Client: The target is an HdeA/HdeB family protein from Marivita: MIRTAFATCALVLSLASPTVAQNAAKEAECRKQGQIATNIMSERKSGSNARRAERRVIRSLPDDANNYEVAIPALVAWIYSLPEDQMTPEVSNALYQACLAQ

The starting binder is a nanobody, numbered sequentially along its chain: QVQLVESGGGLVQPGGSLRLSCAASGFTFNSYTMNWVRQPPGKGLEWVSGIMGLFYLATYADSVEGRFTIIRDNDKKMVYLQMTSLKTEDTAVYYCARELGGGLSSDVEDLEVEGQGTQVTVSS

Consultant: All structures and binding effects here come from a prediction model, not from laboratory measurements.

Client: The binder's F55 sits against target residues Q33, I36, Y68, A71, I72, L75 and L95. Does F55→M weaken the interaction?

Consultant: Yes, it is predicted to weaken it, so the starting design remains our template. The mutant has no reliable placement on the target. Methionine is hydrophobic too, but its flexible chain probably fills this largely nonpolar pocket less well than a flat ring.

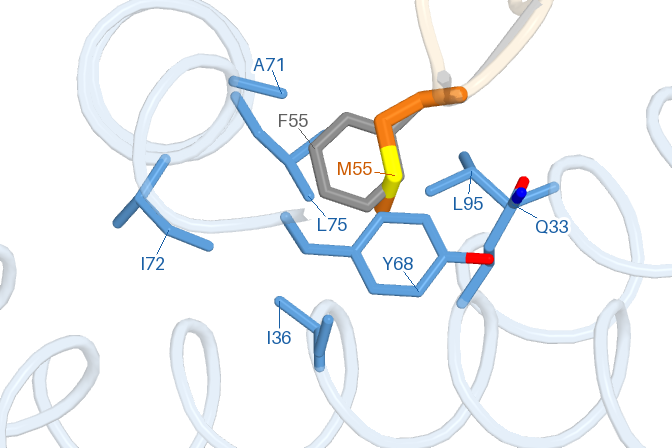
Binder mutation F55→M, with the old side chain gray, the new one orange, and target residues including I36, Y68 and L75 blue. Only one of the repeated predictions is pictured each time, with dashes for its possible hydrogen bonds; the text goes by what most predictions agree on, which may be fewer bonds.

Client: The binder's S31 grazes target V70, and its Y56 rests on target A98 and Q102. Is binding gained or reduced with S31→D plus Y56→N?

Consultant: Reduced, in the prediction, and the binding geometry becomes uncertain. Losing the ring at 56 or placing a charge near a valine could each be costly, but this pair doesn't separate them.

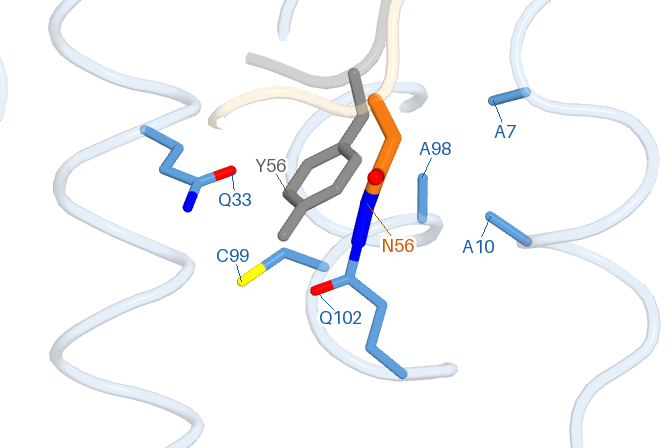
Binder mutation Y56→N, with target residues including A98, C99 and Q102.

Client: The binder's L104 only brushes target A74 and W78, as S31 does target V70. With S31→D and L104→E, would the complex be more or less stable?

Consultant: Less stable, as modelled, with no dependable contacts to inspect. Both mutations put carboxylates near nonpolar target side chains, where they may give up water without gaining a partner.

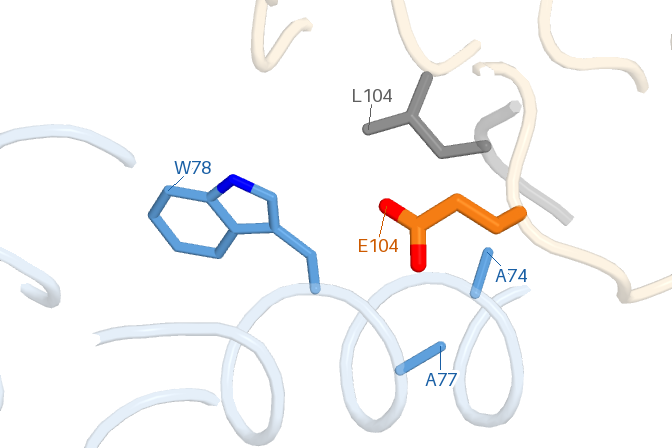
Binder mutation L104→E, with target A74, A77 and W78.

Client: The binder's L54 touches target A71 and makes a backbone hydrogen bond to target Q33, while S106 has no consistent contact. How does L54→Y with S106→P rank against the template?

Consultant: The mutant appears stronger in the prediction and becomes the template. Y54 lies against target N67, Y68 and A71 and hydrogen-bonds to N67. The backbone bond to Q33 now comes from the binder's F55, and Y56 also reaches target C99. The broader tyrosine surface may explain the gain, though P106, still without a steady contact, could help by stiffening its loop.

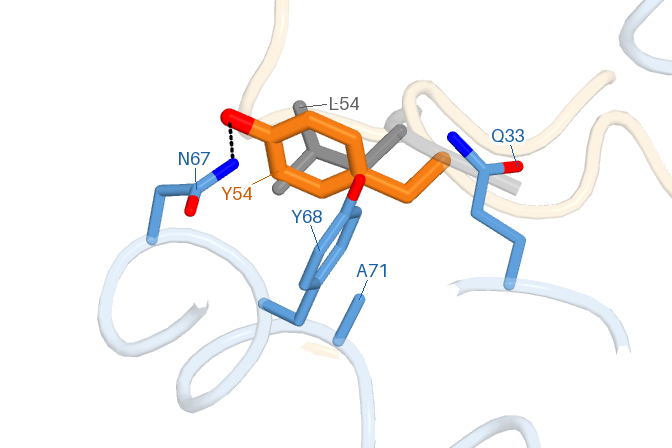
Binder mutation L54→Y, with target Q33, N67, Y68 and A71.

Client: The binder's Y56 now meets target A98, C99 and Q102, and L57 meets target W78 and L95. Is the mutant with Y56→N and L57→Y a stronger or weaker binder?

Consultant: Much weaker, by prediction, and it finds no convincing position. Asparagine gives up a broad packing surface, while tyrosine may be too bulky where leucine fits. Either or both could be responsible.

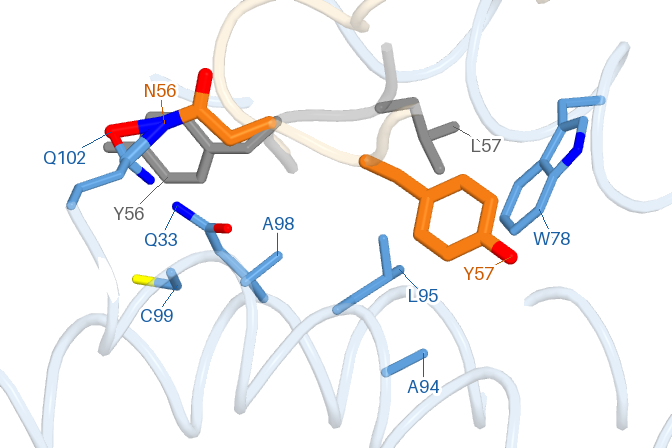
Binder mutations Y56→N and L57→Y, with target residues including W78, L95, A98 and Q102.

Client: The binder's G103 makes only glancing contact with target A74. How's binding affected by G103→E?

Consultant: Negatively, the model suggests, leaving the arrangement unclear. Glycine allows close approach and unusual backbone angles, so a long, charged side chain may crowd the target or distort the loop.

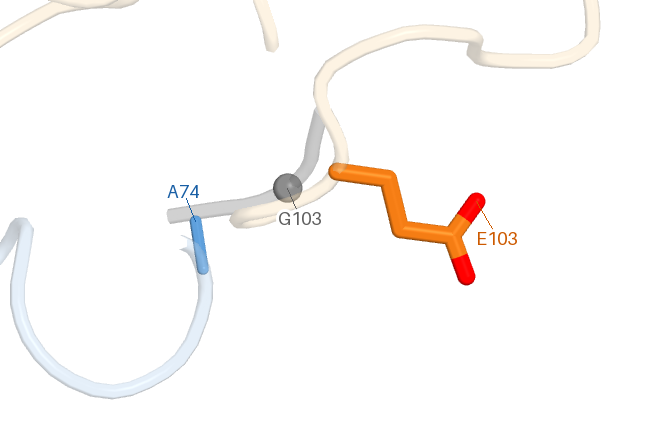
Binder mutation G103→E, overlaid on the template's pose beside target A74.

Client: The binder's F55 contacts target Q33, I36, Y68, A71, L75 and L95, with its backbone bonded to Q33. Does F55→N weaken the interaction?

Consultant: Yes, the predicted weakening is large, and no trustworthy complex emerges. Asparagine still has the backbone atoms for that bond, but its small polar side chain probably leaves the hydrophobic pocket underfilled.

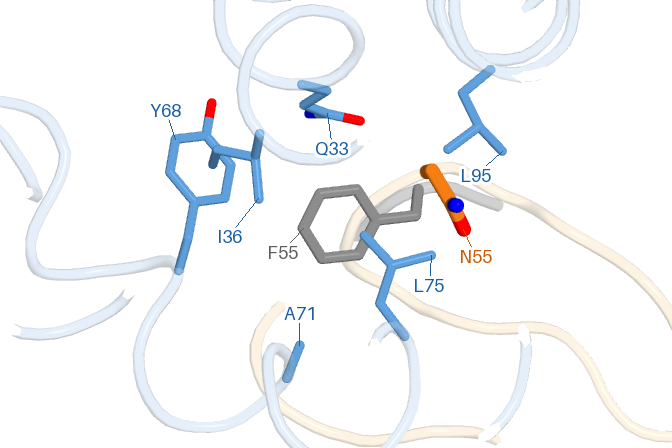
Binder mutation F55→N, overlaid on the template's pose among target residues including Q33, Y68 and L75.

Client: The binder's Y54 hydrogen-bonds to target N67 and also touches Y68 and A71, while Y56 covers target A98, C99 and Q102. Is binding gained or reduced with Y54→L and Y56→N?

Consultant: Predicted binding is reduced, and the mutant can't be placed with confidence. Removing both rings flanking the binder's F55 plausibly costs packing on either side of it.

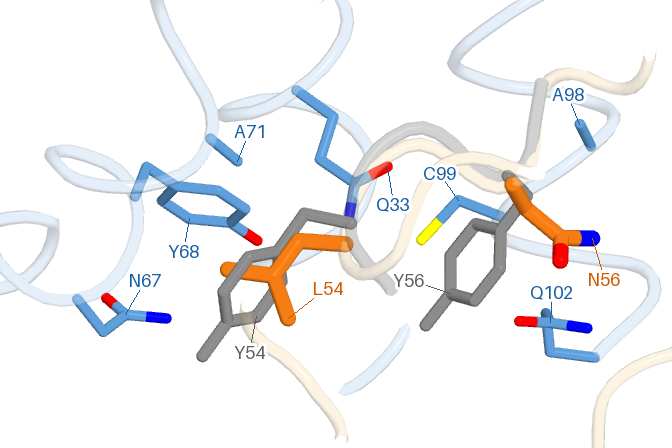
Binder mutations Y54→L and Y56→N, with target residues including N67, Y68, A98 and Q102.

Client: Take the same two tyrosines, by target N67 and Q102 respectively. With Y54→L and Y56→H, would the complex be more or less stable?

Consultant: Less stable, as computed. L54 touches target Y68 and A71 and takes over the backbone bond to Q33 from F55, but the N67 bond is gone. H56 meets target Q102 and hydrogen-bonds to it, while losing A98 and C99. The new polar contact apparently doesn't repay what the two positions give up.

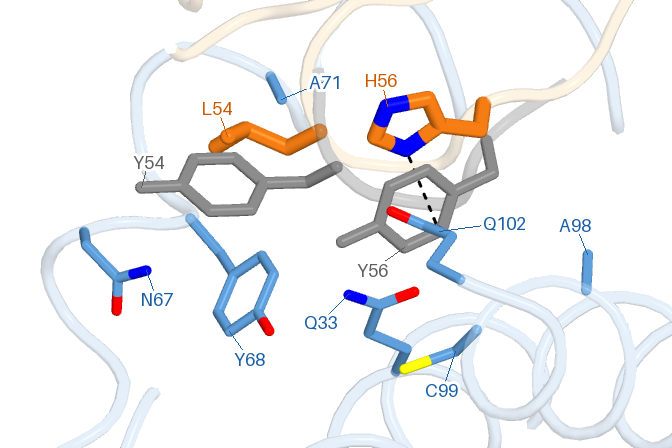
Binder mutations Y54→L and Y56→H, with target residues including Q33, N67, A98 and Q102.

Client: The template still has Y56 against target A98, C99 and Q102. Which binds more strongly, the Y56→F mutant or the template?

Consultant: The mutant is predicted to be stronger, so it becomes the template. F56 touches the same three residues, so the contacts don't explain the gain. Perhaps the hydroxyl was losing water without a good partner, and the ring alone suffices.

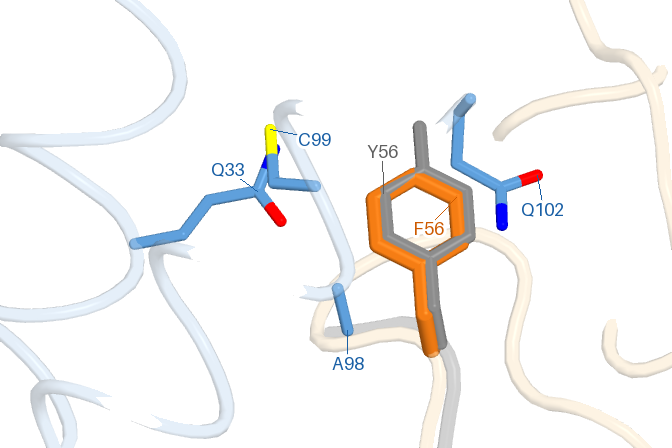
Binder mutation Y56→F, with target Q33, A98, C99 and Q102.

Client: Next door, the binder's F55 nestles among target Q33, I36, Y68, A71 and L75. Is the F55→Y mutant a stronger or weaker binder than the template?

Consultant: Far weaker, in the model, with no settled binding mode. The only addition is a hydroxyl, which suggests that the pocket lacks either the room or a hydrogen-bonding partner at the ring's tip.

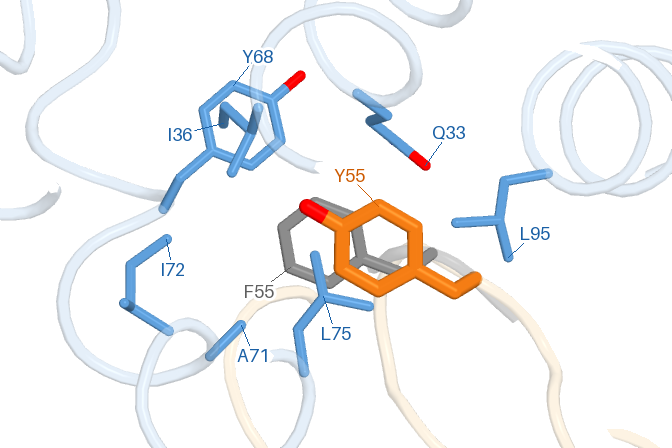
Binder mutation F55→Y, with target residues including I36, Y68, I72 and L75.

Client: The binder's Y54 leans on target N67, Y68 and A71, beside F55 in its pocket. How's binding affected by Y54→Q with F55→N?

Consultant: Very negatively, according to the prediction, and the new contacts can't be read reliably. Two aromatic rings become polar amides. F55→N alone is very damaging in an earlier template, so it may be enough here, leaving glutamine's effect unknown.

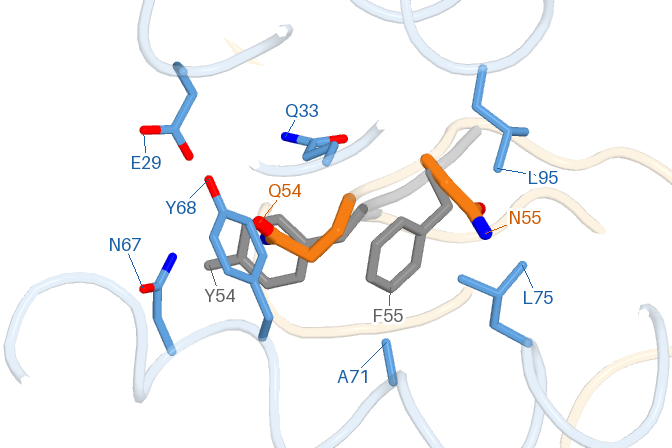
Binder mutations Y54→Q and F55→N, overlaid on the template's pose with target residues including Q33, N67, Y68 and L75.

Client: The binder's S31 skims target V70, and F55 occupies the pocket by target I36 and L75. Does S31→Y with F55→Y weaken the interaction?

Consultant: Yes, it is expected to weaken it greatly, and the complex is poorly defined. The hydroxyl at 55 is the likely cause, given its effect alone. A larger residue at 31 brings no evident rescue.

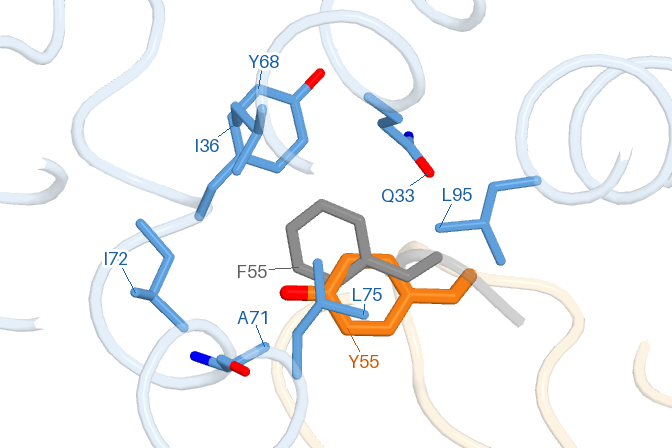
Binder mutation F55→Y, overlaid on the template's pose with target residues including I36, Y68 and L75.

Client: The binder's G102 scarcely reaches target A74. Is binding gained or reduced with G102→L?

Consultant: Reduced, as modelled. L102 has the same marginal contact with A74, so the contacts offer no explanation. Leucine may restrict the loop's shape while adding no useful packing.

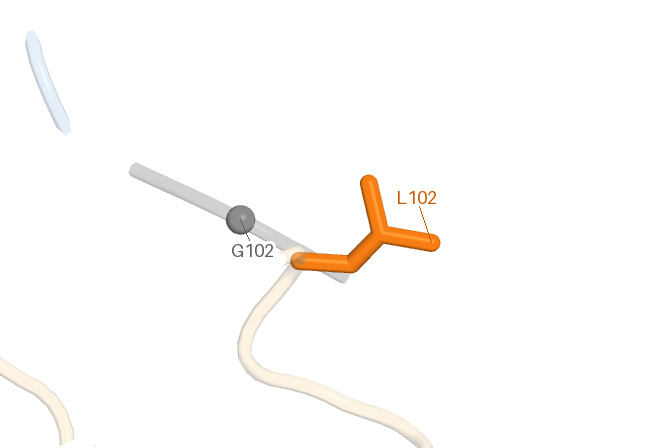
Binder mutation G102→L, with no target residue near enough to be drawn.

Client: The binder's F55 sits between target Q33, I36, Y68, A71 and L75, and F56 lies on target A98, C99 and Q102. With F55→M and F56→Q, would the complex be more or less stable?

Consultant: Much less stable, by prediction, with no credible docking arrangement. Methionine at 55 is already unfavorable in the starting design, and trading the neighboring ring for a flexible amide may compound the loss.

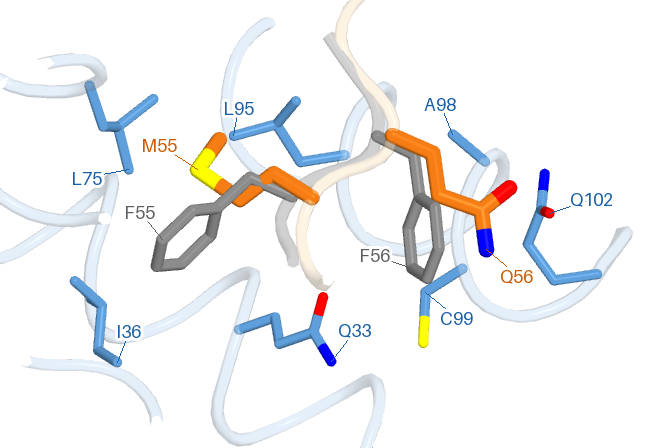
Binder mutations F55→M and F56→Q, overlaid on the template's pose with target residues including I36, L75, A98 and Q102.

Client: The binder's Y54 contacts target N67, Y68 and A71, and L104 now rests on target W78. How does Y54→L with L104→W rank against the template?

Consultant: The mutant appears far stronger in the prediction and becomes the template. W104 spreads across target A74, A77, W78 and S81, while L54 keeps only A71. The binder's M52 gains target L75 and W78, and L57 gains target A94. Meanwhile F55 loses its backbone bond to Q33, and F56 loses A98 and C99.

Tryptophan's broad ring lying along a helix face is the likeliest reason, especially as Y54→L otherwise appears in unfavorable pairs. Neither mutation is tested alone, though, so that remains an inference.

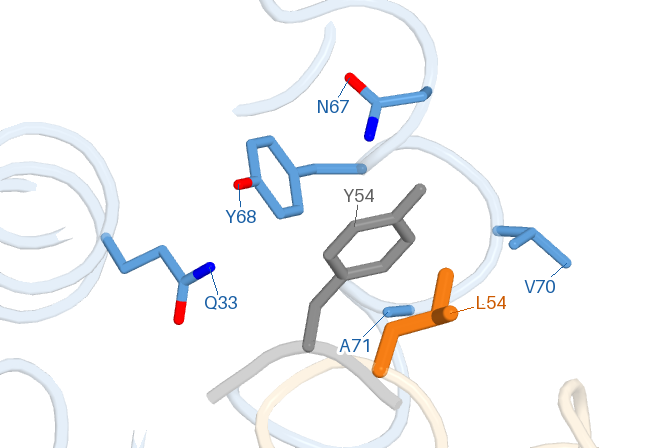
Binder mutation Y54→L, with target Q33, N67, Y68, V70 and A71.

Client: In this template, the binder's F55 touches target Q33, I36, Y68, A71, L75 and L95. Is the F55→D mutant a stronger or weaker binder?

Consultant: Far weaker, as computed, and its position on the target is unresolved. Aspartate removes the ring and would bury a charge among mostly nonpolar side chains, probably a double penalty.

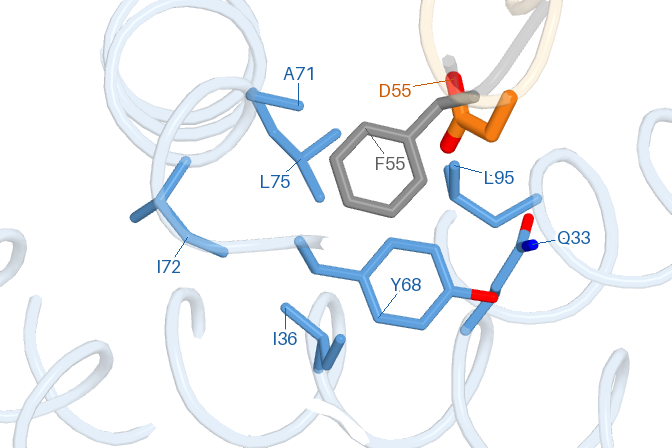
Binder mutation F55→D, overlaid on the template's pose with target residues including I36, Y68, L75 and L95.

Client: Which design comes out best overall?

Consultant: The one carrying Y56→F, L104→W and S106→P, with position 54 back to leucine. It is predicted to bind far better than the start, with a confidently modelled interface: QVQLVESGGGLVQPGGSLRLSCAASGFTFNSYTMNWVRQPPGKGLEWVSGIMGLFFLATYADSVEGRFTIIRDNDKKMVYLQMTSLKTEDTAVYYCARELGGGWSPDVEDLEVEGQGTQVTVSS

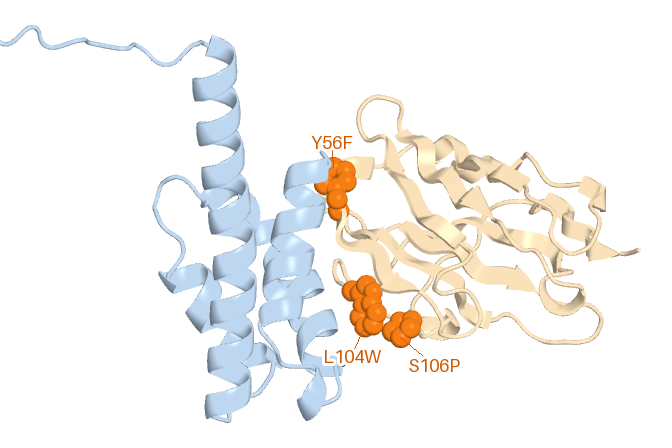
The whole final complex, with the target pale blue, the binder pale orange and side chains that differ from the start as orange spheres.

Client: What does this target want from a binder?

Consultant: The predictions favor hydrophobic packing across its helices. At binder position 55 they favor phenylalanine, in the pocket formed by target Q33, I36, Y68, A71, L75 and L95. Methionine fares worse there, and tyrosine, asparagine and aspartate much worse. A second patch centers on target W78, which the best design surrounds with M52, L57, T59 and the large aromatic W104.

At binder position 56, phenylalanine is preferred to tyrosine, and every pair containing asparagine, histidine or glutamine there loses ground. Position 54 accommodates leucine or tyrosine against target A71, depending on the accompanying mutations. P106 is retained, but its own contribution is unknown.

The predictions also favor keeping the binder's G102 and G103, and avoiding acidic side chains in the pocket or near target A74 and W78. They give no support for trading nonpolar packing for a hydrogen bond, since the best modelled interface rests on close-fitting, mostly hydrophobic side chains.